# Design review of a minibinder against a bacterial SDR family oxidoreductase

The target is a bacterial SDR family oxidoreductase, possibly a single domain of it: MIGSNKSAALAYAEKGIRINEVCTGIIDTPMVADMKESEGAAIDELIKLVPIARLGLPGEIASAVRCICSHGAAYVLGHALVVDGGYTIQ

Starting minibinder: QEVFDPPPPDEDGLLSLYPDDDGNLNAFFTDSTSIEKAVKIAEEIKKEYLDLLKSKDSPKVNIVIIHRLL

Predicted complex (target, then binder):
């Protein structure tokens, strides 16, 4: 699923198209907030797996996406940016 | 531009599309959309954007695929 992203990113680079990915952990969305009401213990167990010890905020993901789309990241291509509070680096 | 509190994606998996102040087109897709489909959609939109604005400068396009790890 993810493996073809780098090939496409290379193929379209000369056309002015940058392709990147953002991989998110557990984000405090309305859906997750509803689950906290009915399955709060399960959410608490998931949070224990996250080194930063909290859910991510939608605004934090939006900021990461804006950053990778910005002029400051114009040389970034074919990258999978992980925004997960440390979950995958354990 | 609230990528992670958006309405459900359309049938093509497009979550958000916006031009920014720098003239870039930014398109965000769910991971259910193939890269080839996402690029095709973005190129079609880029063509319409150029036609609408009658710009000689080709805009840069940013495609971001959003994956949920958990």

Nothing here was measured in an experiment; all structures and binding effects are computational predictions.

Round 1. Owing to Phe4Asn/Glu43Lys, the complex is predicted to weaken relative to the starting design, which remains the template for further mutations. Binder loop residue Phe4 rests against target Thr24 and Ile61, whereas asparagine finds no lasting partner. In the binder's first helix, Lys43 keeps the contact with target Ile17 and adds Tyr12, but reverses the charge. Either mutation could be responsible.

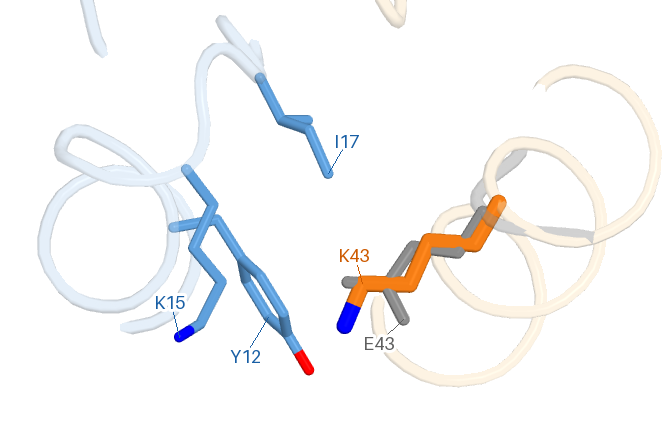
Glu43Lys beside target Tyr12, Lys15 and Ile17, with the old side chain gray, the new one orange and target residues blue. Dashes in these pictures mark polar contacts in a single prediction; the discussion ignores those that don't recur across predictions.

Round 2. If Val61Phe/Leu70Ile were made, binding would be expected to suffer. Position 61, on the binder's third strand, keeps its backbone hydrogen bonds to target Gly16 and Arg18, and terminal residue 70 still meets target Gly25, Ile26 and Tyr87. Binder Glu43 loses touch with target Ile17, but the contacts otherwise explain little.

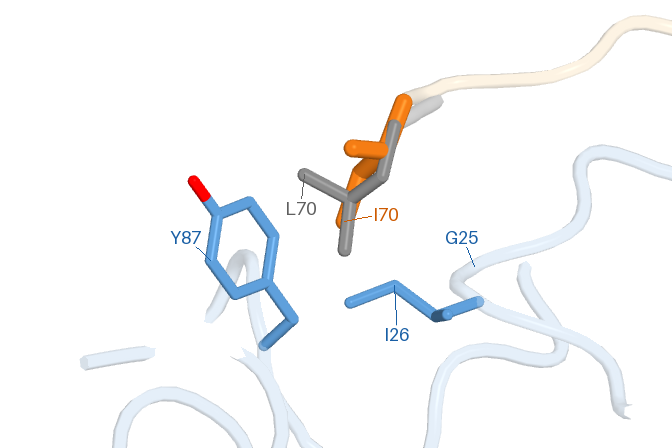
Leu70Ile beside target Gly25, Ile26 and Tyr87.

Round 3. With Ile63Tyr/Leu69His/Leu70Ser, binding drops sharply, per the model, and the binder cannot be placed reliably. In the template, strand residue Ile63 lies against target Ile17 and Ile19, Leu69 against target Cys23, Thr24 and Asp84, and Leu70 against the patch around target Tyr87. Making all three more polar probably removes important hydrophobic packing.

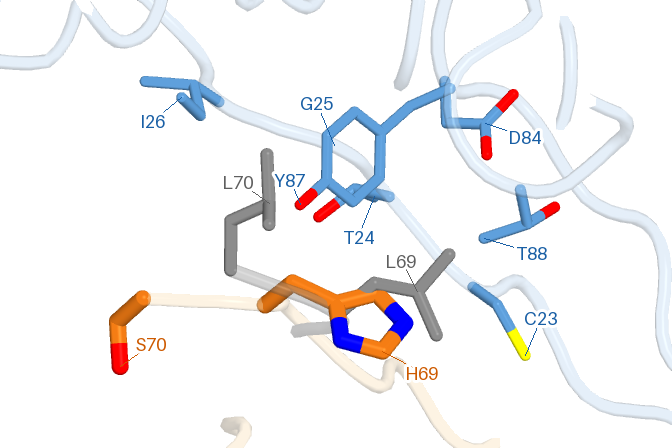
Leu69His/Leu70Ser with target Cys23 through Ile26, Asp84, Tyr87 and Thr88.

Round 4. Owing to Asp5Asn/Ile63Glu, the modelled complex weakens greatly and has no dependable arrangement. Binder loop residue Asp5, which touches target Pro30 in the template, changes little in shape. The likelier cause is Glu63, which would put a charge against target Ile17 and Ile19.

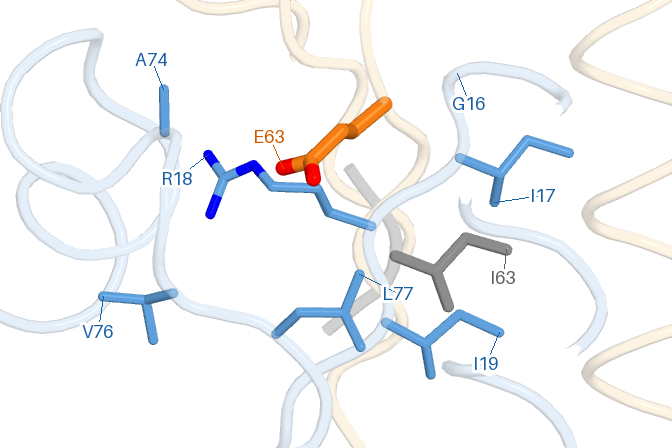
Ile63Glu, laid onto the template's pose, near target Gly16 through Ile19, Ala74, Val76 and Leu77.

Round 5. If Asp22Asn/Asp31Ile/Ile35Val were made, predicted binding would be compromised. Binder position 22 only grazes target His71 either way, while loop position 31 loses target Met1. In the binder helix, the shorter Val35 keeps target Asn5 and Ala8 but no longer reaches Ile19, and Glu43 parts from target Ile17. Thinner packing may account for the decline.

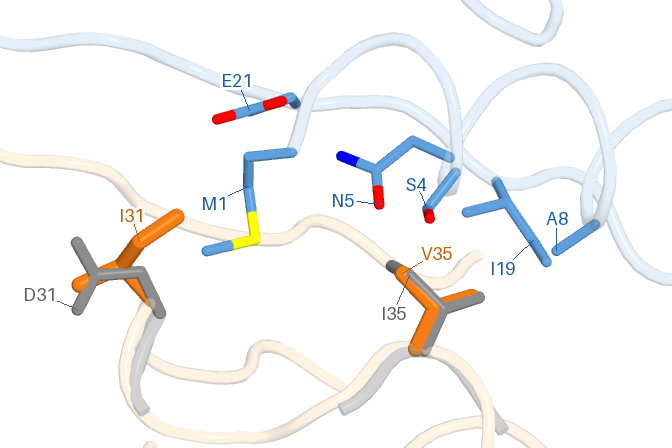
Asp31Ile/Ile35Val near target Met1, Asn5, Ala8 and Ile19.

Round 6. With Glu43Asn/Val61Ile/Ile65Asp, modelled binding drops. Binder positions 61 and 65 keep their backbone hydrogen bonds, the latter with target Asn20 and Val22. However, Asn43 scarcely reaches target Ile17, and binder His67 loses its packing against target Cys23. Aspartate is also a poor strand former, which may matter at position 65.

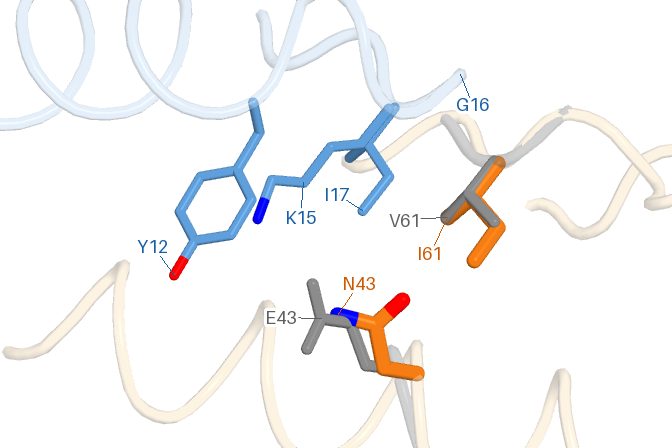
Glu43Asn/Val61Ile near target Tyr12, Lys15, Gly16 and Ile17.

Round 7. Under Phe4Asp/Lys60Pro/Val61Ile, the complex is predicted to stay about as strong as before, and the template is unchanged. Asp4 gives up target Thr24 and Ile61, loop residue Pro60 only brushes target Gly16, and Ile61 preserves the strand pairing. This tolerance suggests that the declines in rounds 1 and 6 owe more to the other mutations than to positions 4 and 61.

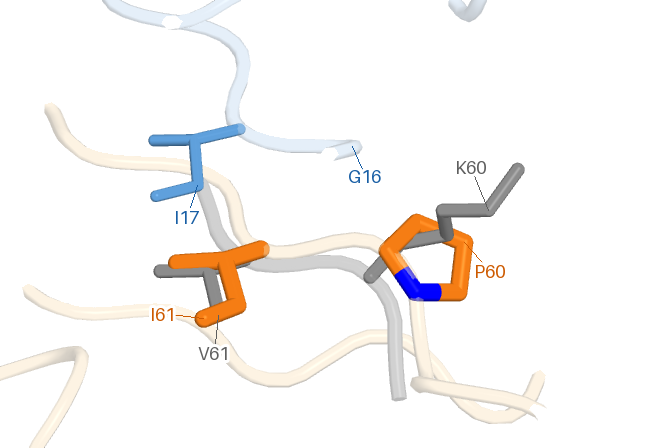
Lys60Pro/Val61Ile beside target Gly16 and Ile17.

Round 8. If Phe28Leu/Lys46Arg were made, binding would be expected to improve, and this variant becomes the template. In the binder helix, Lys46 hardly meets target Lys15, whereas arginine hydrogen-bonds to that residue's backbone and leans on target Ile17, plausibly through its longer reach. On the binder's second strand, Leu28 keeps target Val65 but releases Cys69. Binder Glu2 also gains a salt bridge to target Arg66, and Phe4 a contact with target Ala62. Neither mutation can be credited alone.

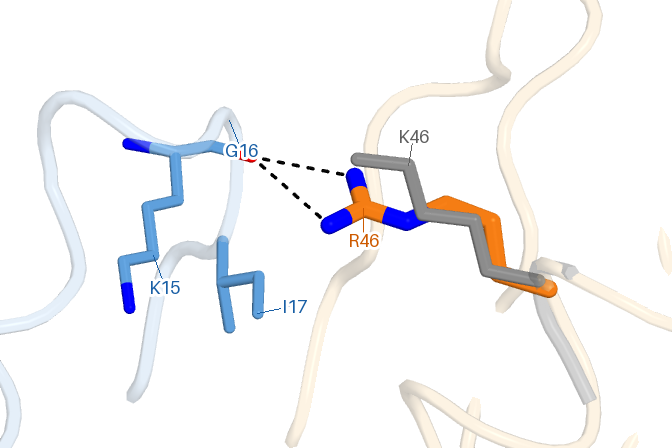
Lys46Arg beside target Lys15, Gly16 and Ile17.

Round 9. With Asp5Pro/Lys54Asn/Ser55Leu, binding rises, per the model, and all three mutations join the template. Binder position 5 moves from target Pro30 to Pro58. Nearby, Val3 gains target Ala62 and Val65 and Phe4 gains target Ile27, although the Glu2 salt bridge disappears. Proline may stiffen the loop in a shape that suits this nonpolar patch. Binder loop positions 54 and 55 make no persistent contact before or after, but could act indirectly.

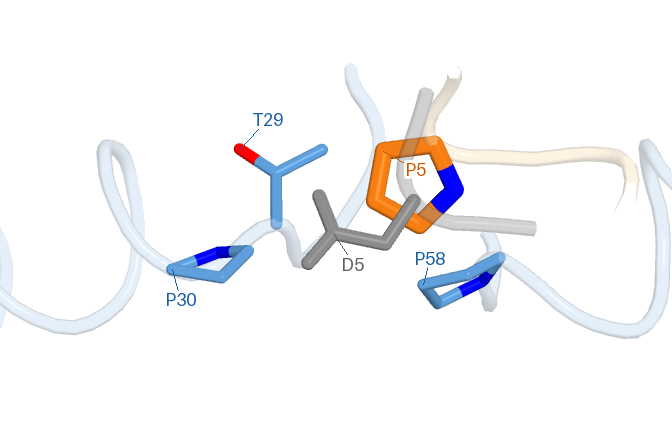
Asp5Pro with target Thr29, Pro30 and Pro58.

Round 10. Owing to Asp20Ile/Ile35His/Ile65Gln, the computed complex weakens greatly. Ile20, on the binder's first strand, reaches target Arg66, and His35 adds target Ser4 and a hydrogen bond to Asn5. Gln65 keeps its backbone bonds but loses packing against target Glu21, while binder Arg46 and Ile63 both leave target Ile17. The new contacts apparently cannot make up for the lost packing.

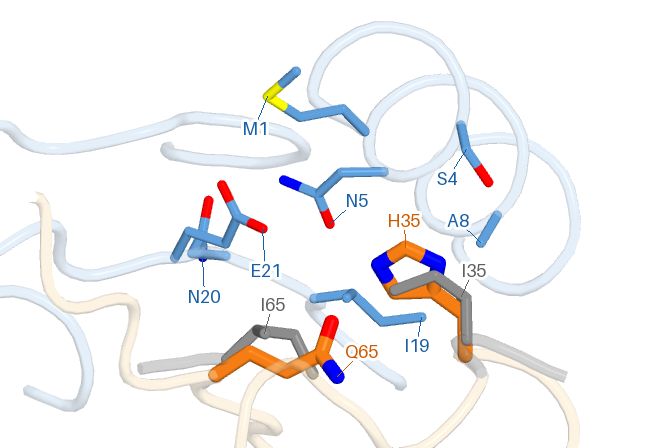
Ile35His/Ile65Gln near target Ser4, Asn5, Ala8, Asn20 and Glu21.

Round 11. If Pro5Trp/Leu28Glu/Val64Leu were made, binding would be expected to decline. Trp5 spreads over target Pro58, Ile61 and Val65, and strand residue Leu64 extends beyond target Val22 to Asn20, Glu21, Val65 and Ile68. Yet binder Val3 loses its contacts, Phe4 loses target Ile27, and Glu28 only skims target Val65. The added bulk may displace the loop, and a carboxylate probably suits this nonpolar surface poorly.

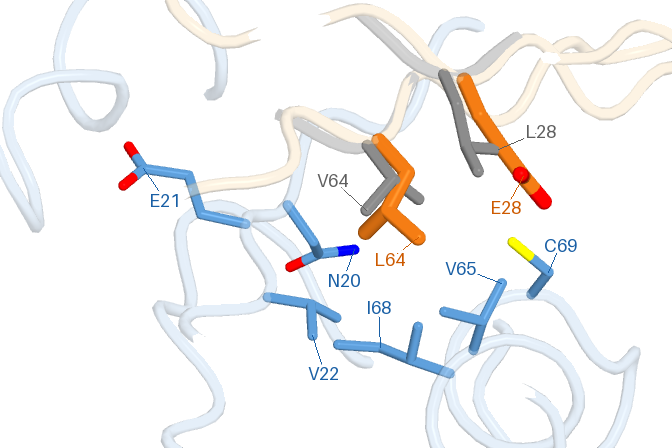
Leu28Glu/Val64Leu near target Asn20 through Val22, Val65, Ile68 and Cys69.

Round 12. With Asn62His/Val64Gln/Ile65Lys, predicted binding falls steeply, and no trustworthy binding mode emerges. The template's Asn62 hydrogen-bonds to target Arg18 and the backbone of Cys69, while its Val64 and Ile65 sit against target Val22 and Glu21, respectively. Larger polar side chains at all three sites probably disrupt the strand pairing.

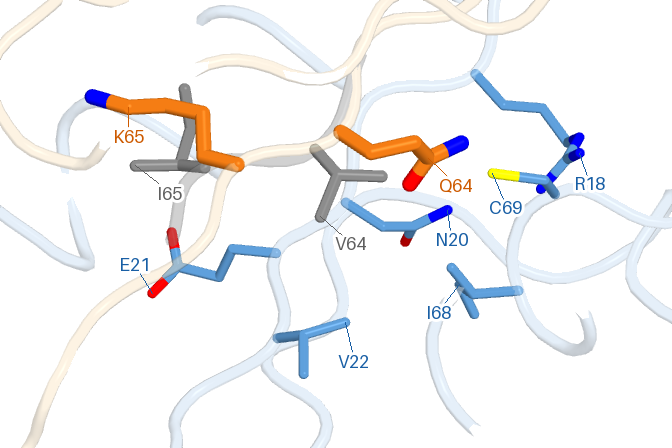
Val64Gln/Ile65Lys with target Arg18, Asn20 through Val22, Ile68 and Cys69.

Round 13. Owing to Asn26Arg/Arg68Tyr/Leu70Val, the complex is predicted to weaken. Arg26, on the binder's second strand, adds target Arg66, Val70 adds target Gly25, and position 68 stays at the fringe of target Thr24. These contacts do not explain the decline. A shift in the binder's N-terminal loop might: Glu2 and Pro5 gain target Val65 and Thr29, respectively, but Val3 detaches and Phe4 loses target Ala62.

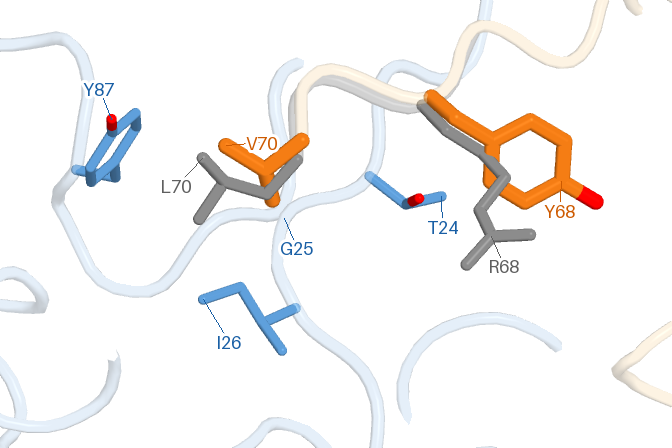
Arg68Tyr/Leu70Val beside target Thr24, Gly25, Ile26 and Tyr87.

Round 14. If Phe4Leu/Glu43Leu/Ile66Leu were made, predicted binding would be essentially untouched, so the template stays. Binder residues 3 to 5 lose their hold on the target. Meanwhile Leu43 maintains the contact with target Ile17, strand residue Leu66 settles against target Val22, and binder Val64 gains target Val65. Closer strand packing may offset the loss of the loop contacts.

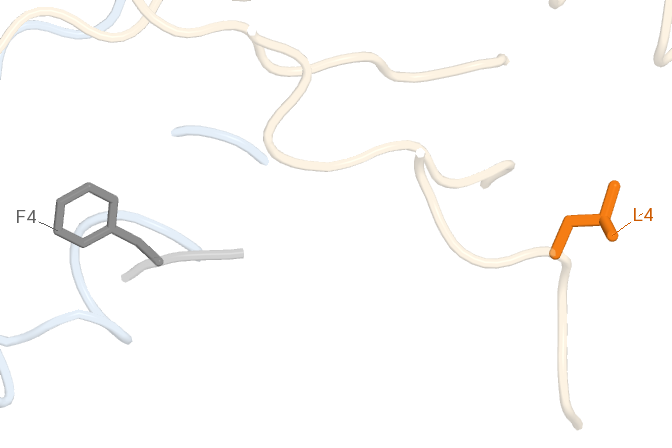
Phe4Leu, with the old binder laid onto the new pose and no target residue near enough to draw.

Round 15. With Pro5Gln/Ile35Leu/Arg46Met, binding drops sharply, per the model. Leu35 keeps target Asn5 and Ala8. Met46 still touches target Ile17, but its side chain cannot donate a hydrogen bond to the Lys15 backbone. Gln5 and Val3 come off the target, and Phe4 loses target Ile27. These losses seem to outweigh a new hydrogen bond from binder Asp22 to target His71 and a salt bridge from binder Glu43 to target Lys15.

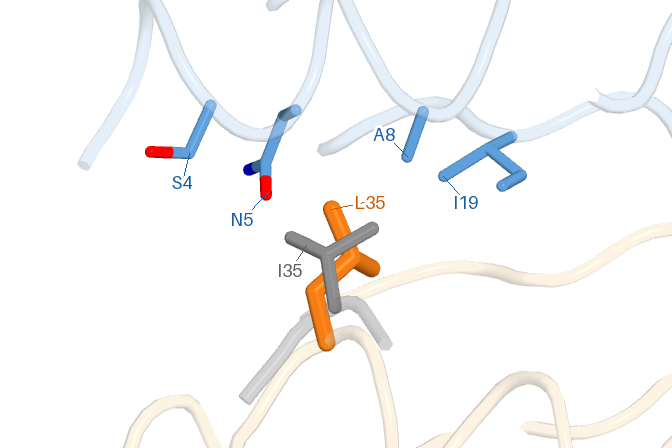
Ile35Leu near target Ser4, Asn5, Ala8 and Ile19.

Round 16. Owing to Val3Phe/Phe4Tyr/Arg46Lys, the modelled complex weakens. Phe3 adds target Arg66, and Tyr4 trades target Ala62 for Thr24. Lys46 here retains the hydrogen bond to target Lys15 but misses Ile17. Arginine may therefore help through packing as well as bonding, though the bulkier loop could also be responsible.

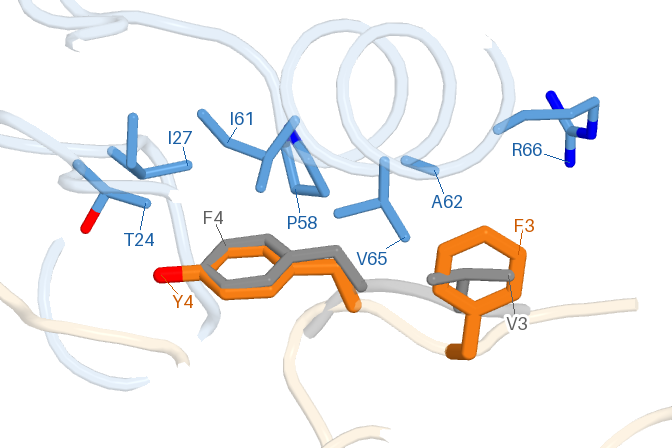
Val3Phe/Phe4Tyr near target Thr24, Ile27, Pro58, Ile61, Ala62, Val65 and Arg66.

The best design is the round 9 template, which carries Asp5Pro/Phe28Leu/Lys46Arg/Lys54Asn/Ser55Leu. It is predicted to bind far better than the starting design, and its interface is modelled with confidence.

Final sequence: QEVFPPPPPDEDGLLSLYPDDDGNLNALFTDSTSIEKAVKIAEEIRKEYLDLLNLKDSPKVNIVIIHRLL

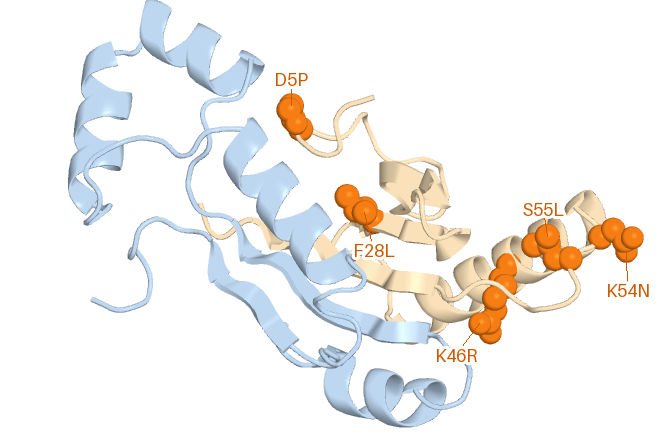
The whole final complex, with the target pale blue, the binder pale orange and side chains that differ from the start as orange spheres.

The predictions favor a binder whose strand and tail, through positions 61, 63, 65, 67 and 69, pair with the target backbone from Gly16 to Thr24. Along this stretch they favor aliphatic side chains at 61, 63 to 65, 69 and 70, with Asn62 bonding to target Arg18 and Cys69, and His67 lying against target Ile2 and Cys23. In the binder helix, the favored set is Ile35 against target Asn5 and Ala8, Val39 against target Tyr12, glutamate or leucine at 43 against target Ile17, and Arg46 reaching both target Ile17 and the Lys15 backbone. Nonpolar Val3, Phe4, Pro5 and Leu28 cover the target helix from Pro58 to Val65, although Phe4 appears replaceable.

Because every mutation comes with others, these preferences are inferences. The predictions argue most strongly against polar or charged replacements at binder positions 63 to 65, and also against replacing Ile35 or Arg46 or loosening the packing around target Ile17. Bulkier side chains that add contacts while other contacts slip away bring no predicted gain.